# Minibinder substitutions against protein E6

The target is protein E6: MARFEDPTRRPYKLPDLCTELNTSLQDIEITCVYCKTVLELTEVFEFAFKDLFVVYRDSIPHAACHKCIDFYSRIRELRHYSDSVYGDTLEKLTNTGLYNLLIRCLRCQKPLNPAEKLRHLNEKRRFHNIAGHYRGQCHSCCNRARQERLQRRRETQV

The starting design is an 88-residue minibinder: QEEEQLLKKLAQIFEESSNSSSLSNIFRSFMDLLESNNDDIIDELFDFLENADDDEEFEFKGKVFSIKSLKKIFKEFLYFLDKYDITQ

All structures and outcomes here come from computation, so each verdict reflects a predicted interface rather than a measured affinity.

## 1. M31F+L34N+N37R+L81I

Binder M31 rests against target K67, C68 and F71, and L34 also touches F71. N37 hydrogen-bonds to target R74, while L81 sits against Y34, Y72 and I75.

The candidate is predicted to be tolerated, with no clear gain, so the starting design remains the parent sequence. F31 trades target C68 for D70, I81 adds R76, and N34 and R37 make no lasting contact. Gains and losses may cancel.

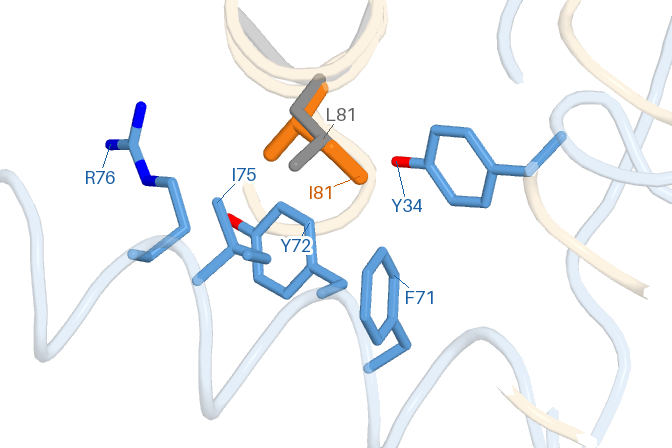
L81I near target Y34, F71, Y72, I75 and R76, with the old side chain gray, the new one orange and target residues blue. Dashes in these pictures mark polar contacts in a single prediction; the text follows the consensus of the predictions, so the two can differ.

## 2. F27V+I42L+I86V+T87L

Binder F27 contacts target Y34, C68 and F71, and I42 contacts L78. In the tail, I86 nestles among target Y34, F47, L52, V55, A64 and Y72, while T87 hydrogen-bonds to Y72 and R135.

This combination is predicted to bind more tightly and becomes the parent sequence. V27 swaps target C68 for C35, and L42 adds R74 and I75. V86 touches fewer residues but keeps a backbone hydrogen bond to target F53, and L87 lies against Y72 and Q109. Better nonpolar fit may outweigh the lost hydrogen bonds, though no single substitution can be credited.

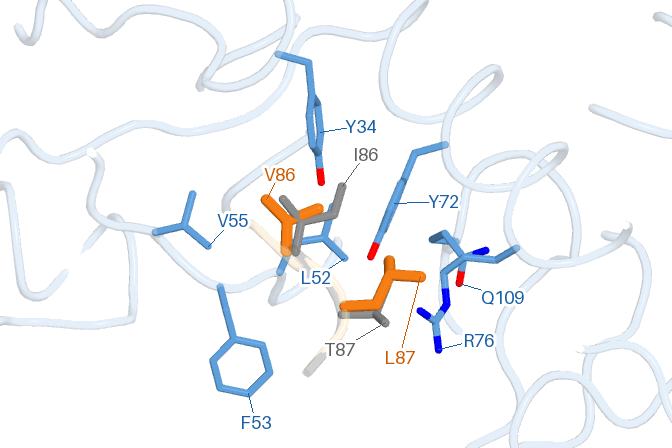
I86V and T87L beside target Y34, L52, F53, V55, Y72 and Q109.

## 3. F30Y+L42V+D82F

Binder F30 leans on target F71, L42 meets R74, I75 and L78, and D82 forms salt bridges with R76 and R79.

The substitutions are predicted to be severely damaging, and the parent sequence stays. No reliable binding arrangement emerges. Losing the acid that pairs with two arginines is one plausible cause, and shrinking residue 42 is another.

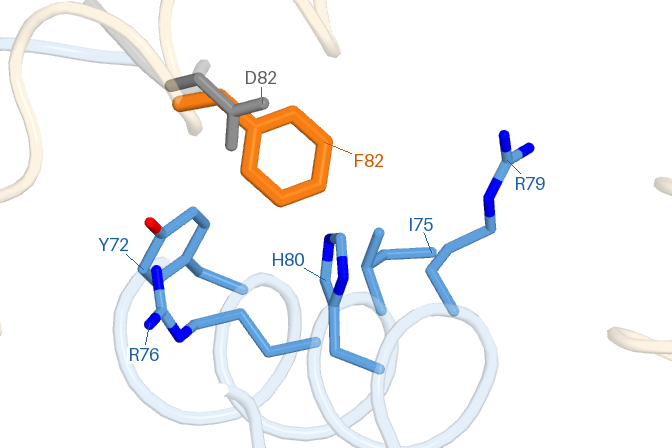
D82F among target Y72, I75, R76, R79 and H80.

## 4. M31L

M31, in the binder's second helix, now touches target C35, K67, C68 and F71.

Leucine is predicted to be advantageous and is carried forward. It keeps all of these neighbors except C35. Elsewhere, hydrogen bonds appear from binder L78 to target R79 and from binder D82 to target H80. Being less flexible than methionine, leucine may seat the helix more firmly.

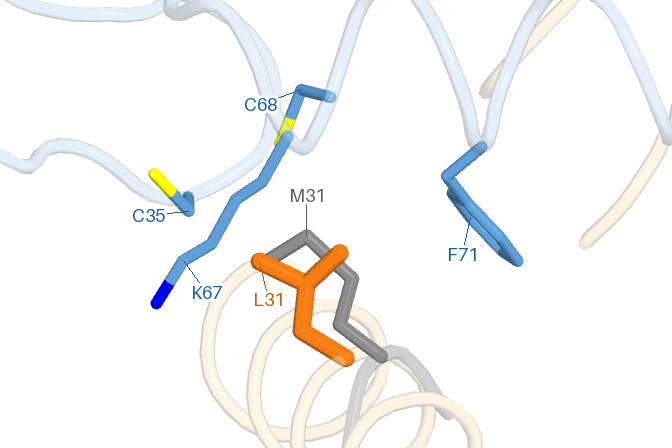
M31L beside target C35, K67, C68 and F71.

## 5. L81I

From the binder's fourth helix, L81 reaches target Y34, F71, Y72 and I75.

The candidate is predicted to bind more weakly and is dropped. I81 has the same neighbors, but binder L78 loses its hydrogen bond, D85 no longer rests against target Y72, and V86 leaves target A64. Branching close to the backbone may nudge the helix and tail. In candidate 1, the accompanying substitutions or the different parent may have hidden this cost.

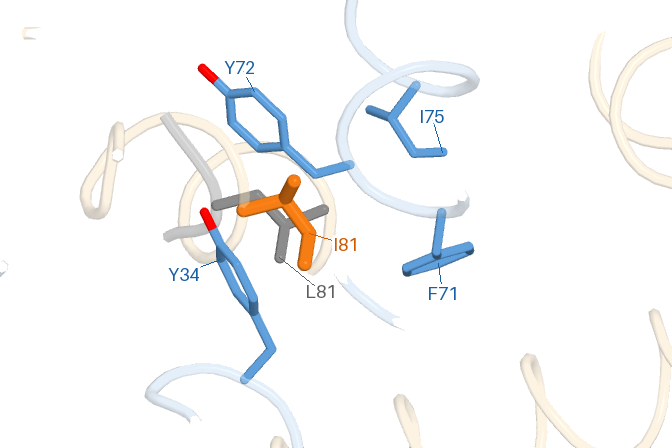
L81I against target Y34, F71, Y72 and I75.

## 6. L42V

In the current parent, L42 of the binder's third helix contacts target F71 and R74.

Valine is predicted to be damaging, so leucine stays. V42 reaches only target L78, while binder L78 and L81 lose touch with target I75 and F71, respectively. The shorter side chain probably leaves this hydrophobic cluster underfilled.

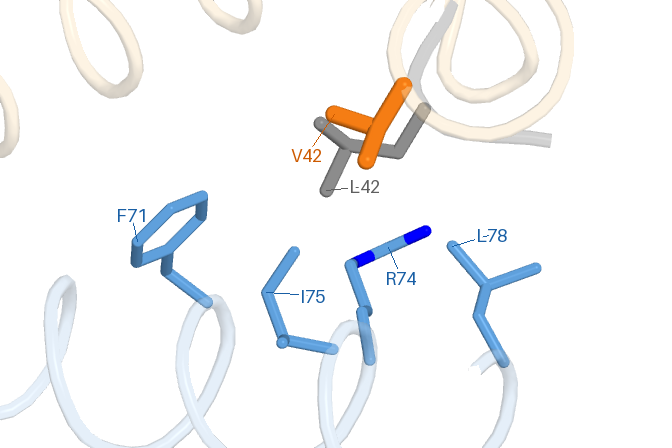
L42V near target F71, R74, I75 and L78.

## 7. F30Y+L42F+L78W

Binder F30 and L42 share target F71, with L42 also meeting R74. Binder L78 lies against target I75 and R79 and makes a backbone hydrogen bond to R79.

Much weaker binding is predicted, and the parent sequence is kept. W78 still touches target I75 and R79, but Y30 and F42 have no stable partner, and binder V27 and L31 come away from F71. Three larger side chains may crowd the binder off this ring.

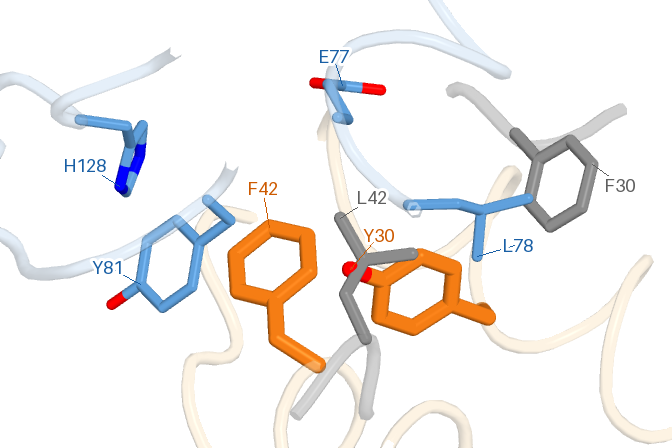
L42F and F30Y with target E77, L78, Y81 and H128, with the old binder superimposed on the new pose.

## 8. S24T+L34P+D82F

Binder S24 hydrogen-bonds to target R57 and the Y34 backbone, and L34 touches F71. D82 pairs with target R76 and R79 and hydrogen-bonds to H80.

This candidate is predicted to be highly damaging and is discarded. T24 loses the bond to target Y34, and P34 has no steady contact. F82 lies against target Y72, I75, R76, R79 and H80 but cannot form salt bridges. Proline may also distort the second helix, which would fit binder E35 losing its salt bridge to target K67.

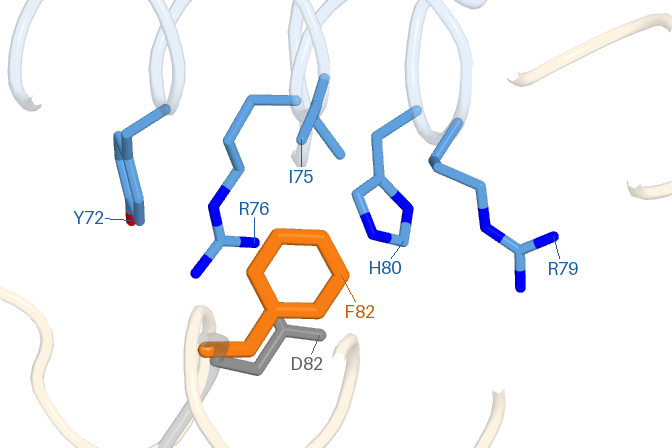
D82F alongside target Y72, I75, R76, R79 and H80.

## 9. R28K+D85S+L87I

Binder R28 hydrogen-bonds to the backbone of target C35. D85 hydrogen-bonds to target Y72 and pairs with R76, and L87 touches Y72 and Q109.

These substitutions are predicted to be tolerated, without displacing the parent sequence. K28 touches target C35 without the hydrogen bond, S85 keeps Y72 but gives up R76, and I87 retains both neighbors. New hydrogen bonds from binder D82 to target Y72 and from binder V86 to target Y34 may offset the losses.

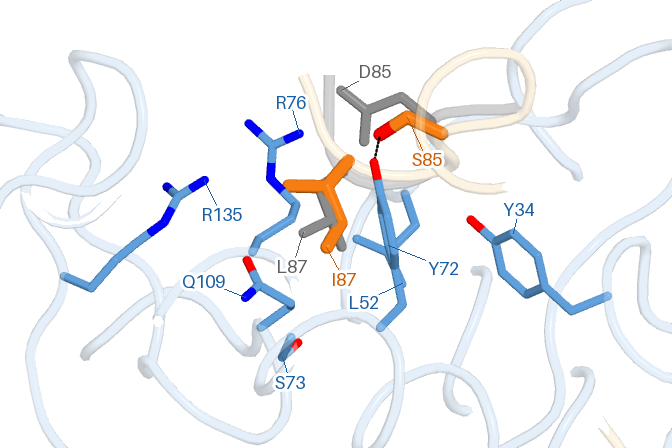
L87I and D85S near target Y72, R76, Q109 and R135.

## 10. R28W+L31M+E35D+V86W

Binder R28 bonds to target C35, L31 touches K67, C68 and F71, and E35 forms a salt bridge with K67. V86 fits against target F47, V55 and A64.

The candidate is predicted to bind far more weakly and is set aside. W28 adds target T37 and M31 keeps the same neighbors, but the shorter D35 hardly reaches K67. W86 gains target Y34, L52, I69, Y72 and Q109 while leaving F47 and V55. Tryptophan may be too bulky for the original niche, and the weakened charge pair and return to methionine could also contribute.

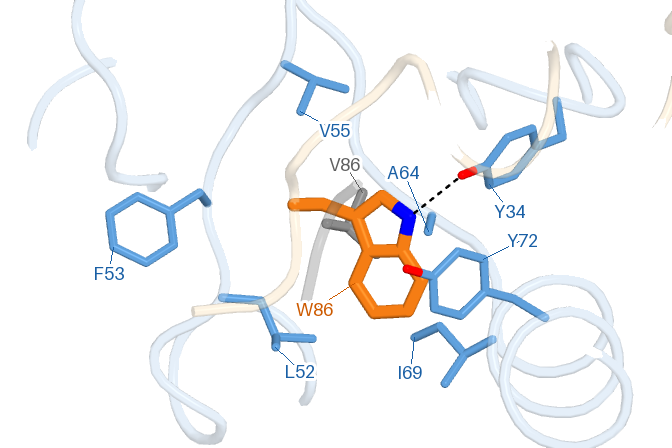
V86W among target Y34, L52, F53, V55, A64, I69 and Y72.

## 11. L31T+L78I+L81N

All three binder leucines face the same target region: L31 meets K67, C68 and F71, L78 meets I75 and R79, and L81 meets Y34, F71, Y72 and I75.

Replacing them is predicted to be very damaging, so they stay. T31 keeps its neighbors, but I78 retains only target R79 and N81 only Y72. Binder D82 also loses its salt bridge to target R76. Polar asparagine is probably a poor match for the largely nonpolar surface that leucine covers.

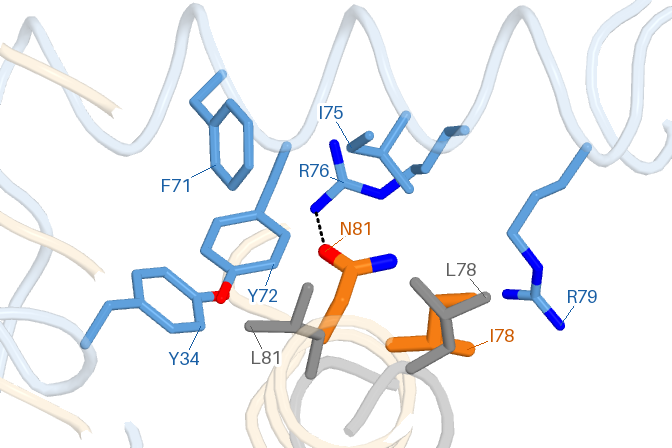
L81N and L78I near target Y34, F71, Y72, I75, R76 and R79.

## 12. D39H+F77M+D82N

Binder D39 makes a backbone hydrogen bond with target R74 and lies near the like-charged E148. F77 touches target F71, and D82 pairs with R76 and R79.

A large loss of binding is predicted, leaving the parent sequence unchanged. The binder has no dependable placement, so new contacts cannot be read. Removing two acids from an arginine-rich face may be responsible, as may losing a ring beside target F71.

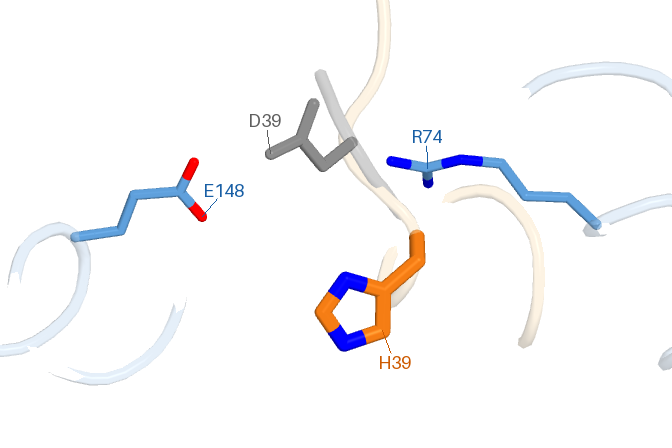
D39H near target R74 and E148, with the variant superimposed on the earlier design's pose.

## 13. L45I+V86P+L87I

Binder L45 has no consistent target contact. V86 touches target F47, V55 and A64 and shares a backbone hydrogen bond with F53, while L87 meets Y72 and Q109.

Together, the substitutions are predicted to be advantageous, giving a new parent sequence. P86 trades target V55 for Y34 and Y72 and keeps the F53 bond. I87 has the same neighbors as leucine, and I45 remains out of contact. Binder F80 and L81 gain a contact and a backbone hydrogen bond, respectively, with target Y34. Proline may stiffen the tail in a suitable shape, although its effect is not isolated.

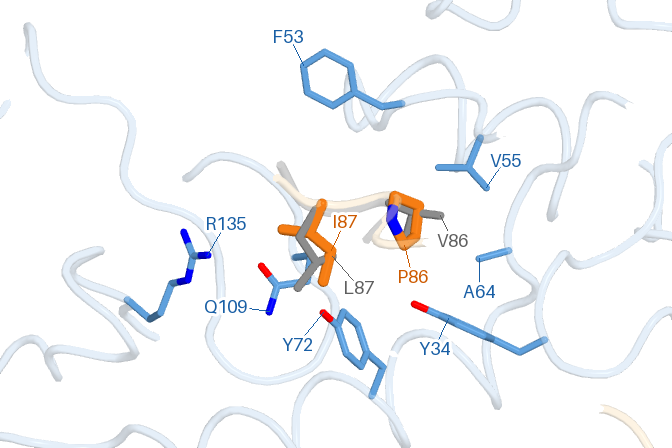
V86P and L87I beside target Y34, F53, V55, A64, Y72 and Q109.

## 14. D85R

D85, in the binder's tail, lies against target Y72 and hydrogen-bonds to it.

Arginine is predicted to be severely damaging and is not adopted. The complex no longer settles into a credible arrangement. Since serine is tolerated within candidate 9, the trouble is probably less the missing acid than a long, positive side chain near target R76.

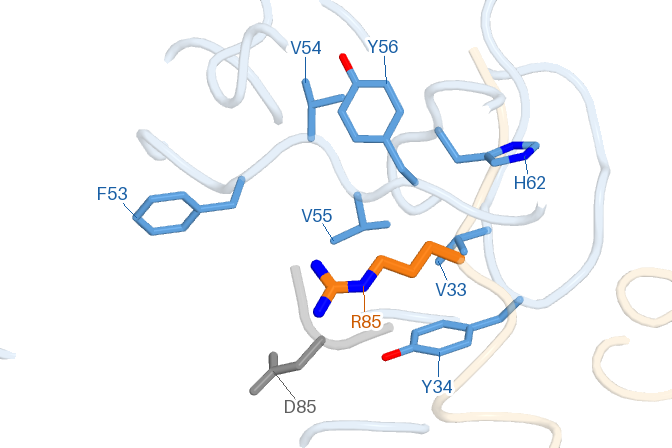
D85R near target V33, Y34, F53, V55 and Y56, with the variant superimposed on the earlier design's pose.

## 15. L34V+K61D+D85S+I87L

Binder L34 touches target F71, while K61 has no regular target partner. D85 and I87 both meet target Y72, and I87 also reaches Q109.

This candidate is predicted to bind more weakly, so the parent sequence stands. V34 leaves target F71 and only grazes R74. S85 and L87 preserve their contacts, D61 makes none, and binder Q88 loses target F53. Thinner coverage of F71 may matter, but candidate 1 tolerates a similar loss, so the cause is uncertain.

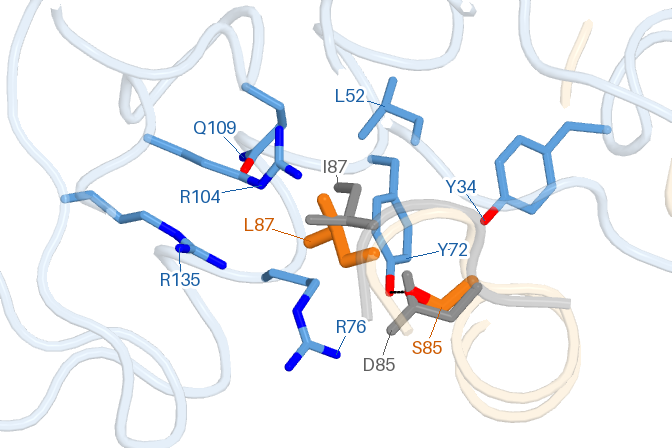
I87L and D85S near target Y72, R76, Q109 and R135.

## 16. L31Y+F46I+I87L

Binder L31 contacts target K67, C68 and F71, F46 spans I75, L78 and R79, and I87 meets Y72 and Q109.

The combination is predicted to be strongly damaging and is not kept. Y31 hydrogen-bonds to target K67 but leaves C68 and F71, and I46 reaches only L78. L87 keeps the same partners, while binder L81 loses target F71. A new hydrogen bond seemingly cannot make up for so much lost nonpolar contact.

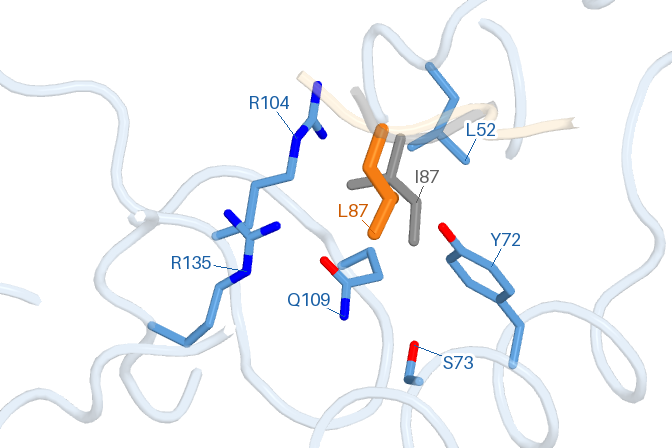
I87L beside target L52, Y72, R104, Q109 and R135.

## 17. L31M+L34I+F46N+P86V

Binder L31 and L34 both touch target F71, and F46 covers I75, L78 and R79. P86 sits against target Y34, F47, A64 and Y72.

Binding is predicted to be much weaker, and the parent sequence is retained. M31 keeps the same neighbors, I34 adds target R74, and V86 exchanges Y72 for V55. N46 reaches only target L78. As in candidate 16, losing the ring at position 46 is a likely contributor, here alongside reversals at positions 31 and 86.

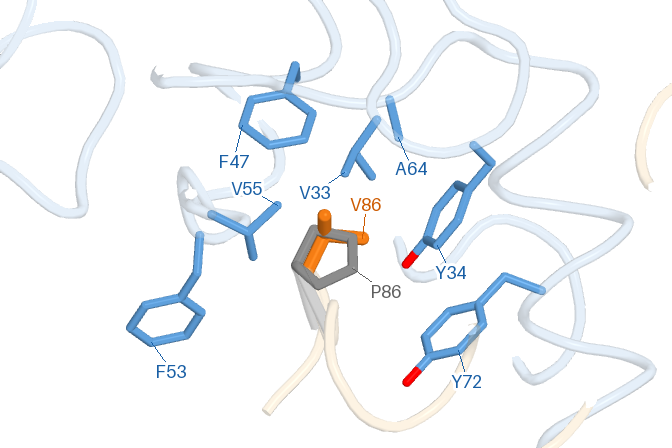
P86V among target Y34, F47, F53, V55, A64 and Y72.

## What the predictions favor

Candidate 13 is the best design overall and is predicted to bind far more tightly than the start. It carries F27V+M31L+I42L+L45I+I86P+T87I.

Its sequence is: QEEEQLLKKLAQIFEESSNSSSLSNIVRSFLDLLESNNDDILDEIFDFLENADDDEEFEFKGKVFSIKSLKKIFKEFLYFLDKYDPIQ

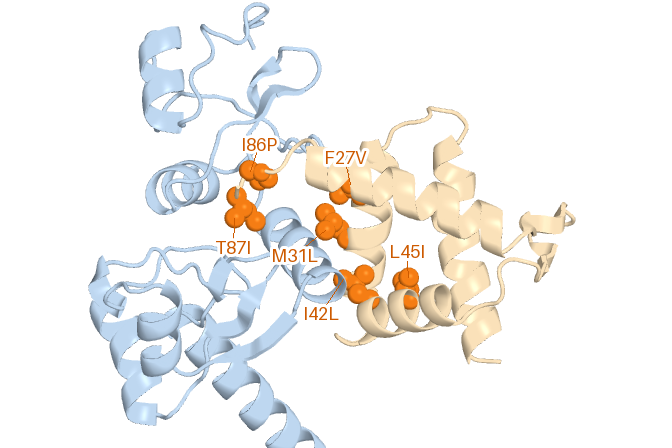
The final complex, with the target pale blue, the binder pale orange and side chains that differ from the start as orange spheres.

The predictions favor close hydrophobic coverage of target F71 and I75. Single substitutions support leucine over methionine at binder position 31, over valine at 42 and over isoleucine at 81. Binder F30, L34, F46, F77 and L78 complete this patch, although the evidence for keeping them comes only from combined substitutions.

Around the patch, the modelled interface pairs acids with the target's positive residues: binder E35 with K67, D39 with R74, and D82 with R76 and R79. Every candidate replacing D82 fares much worse, though always with other changes present. Binder S24 and R28 hydrogen-bond to the target backbone at Y34 and C35.

In the tail, the predictions favor a small hydrogen-bonding residue at 85, a compact nonpolar one such as proline at 86, and isoleucine or leucine at 87. These lie around target Y72, with residue 86 bonding to the F53 backbone. The clearest substitution to avoid is arginine at 85. Combined substitutions also argue against extra bulk at 42 or 86, smaller residues at 46, a polar residue at 81 and proline within the second helix.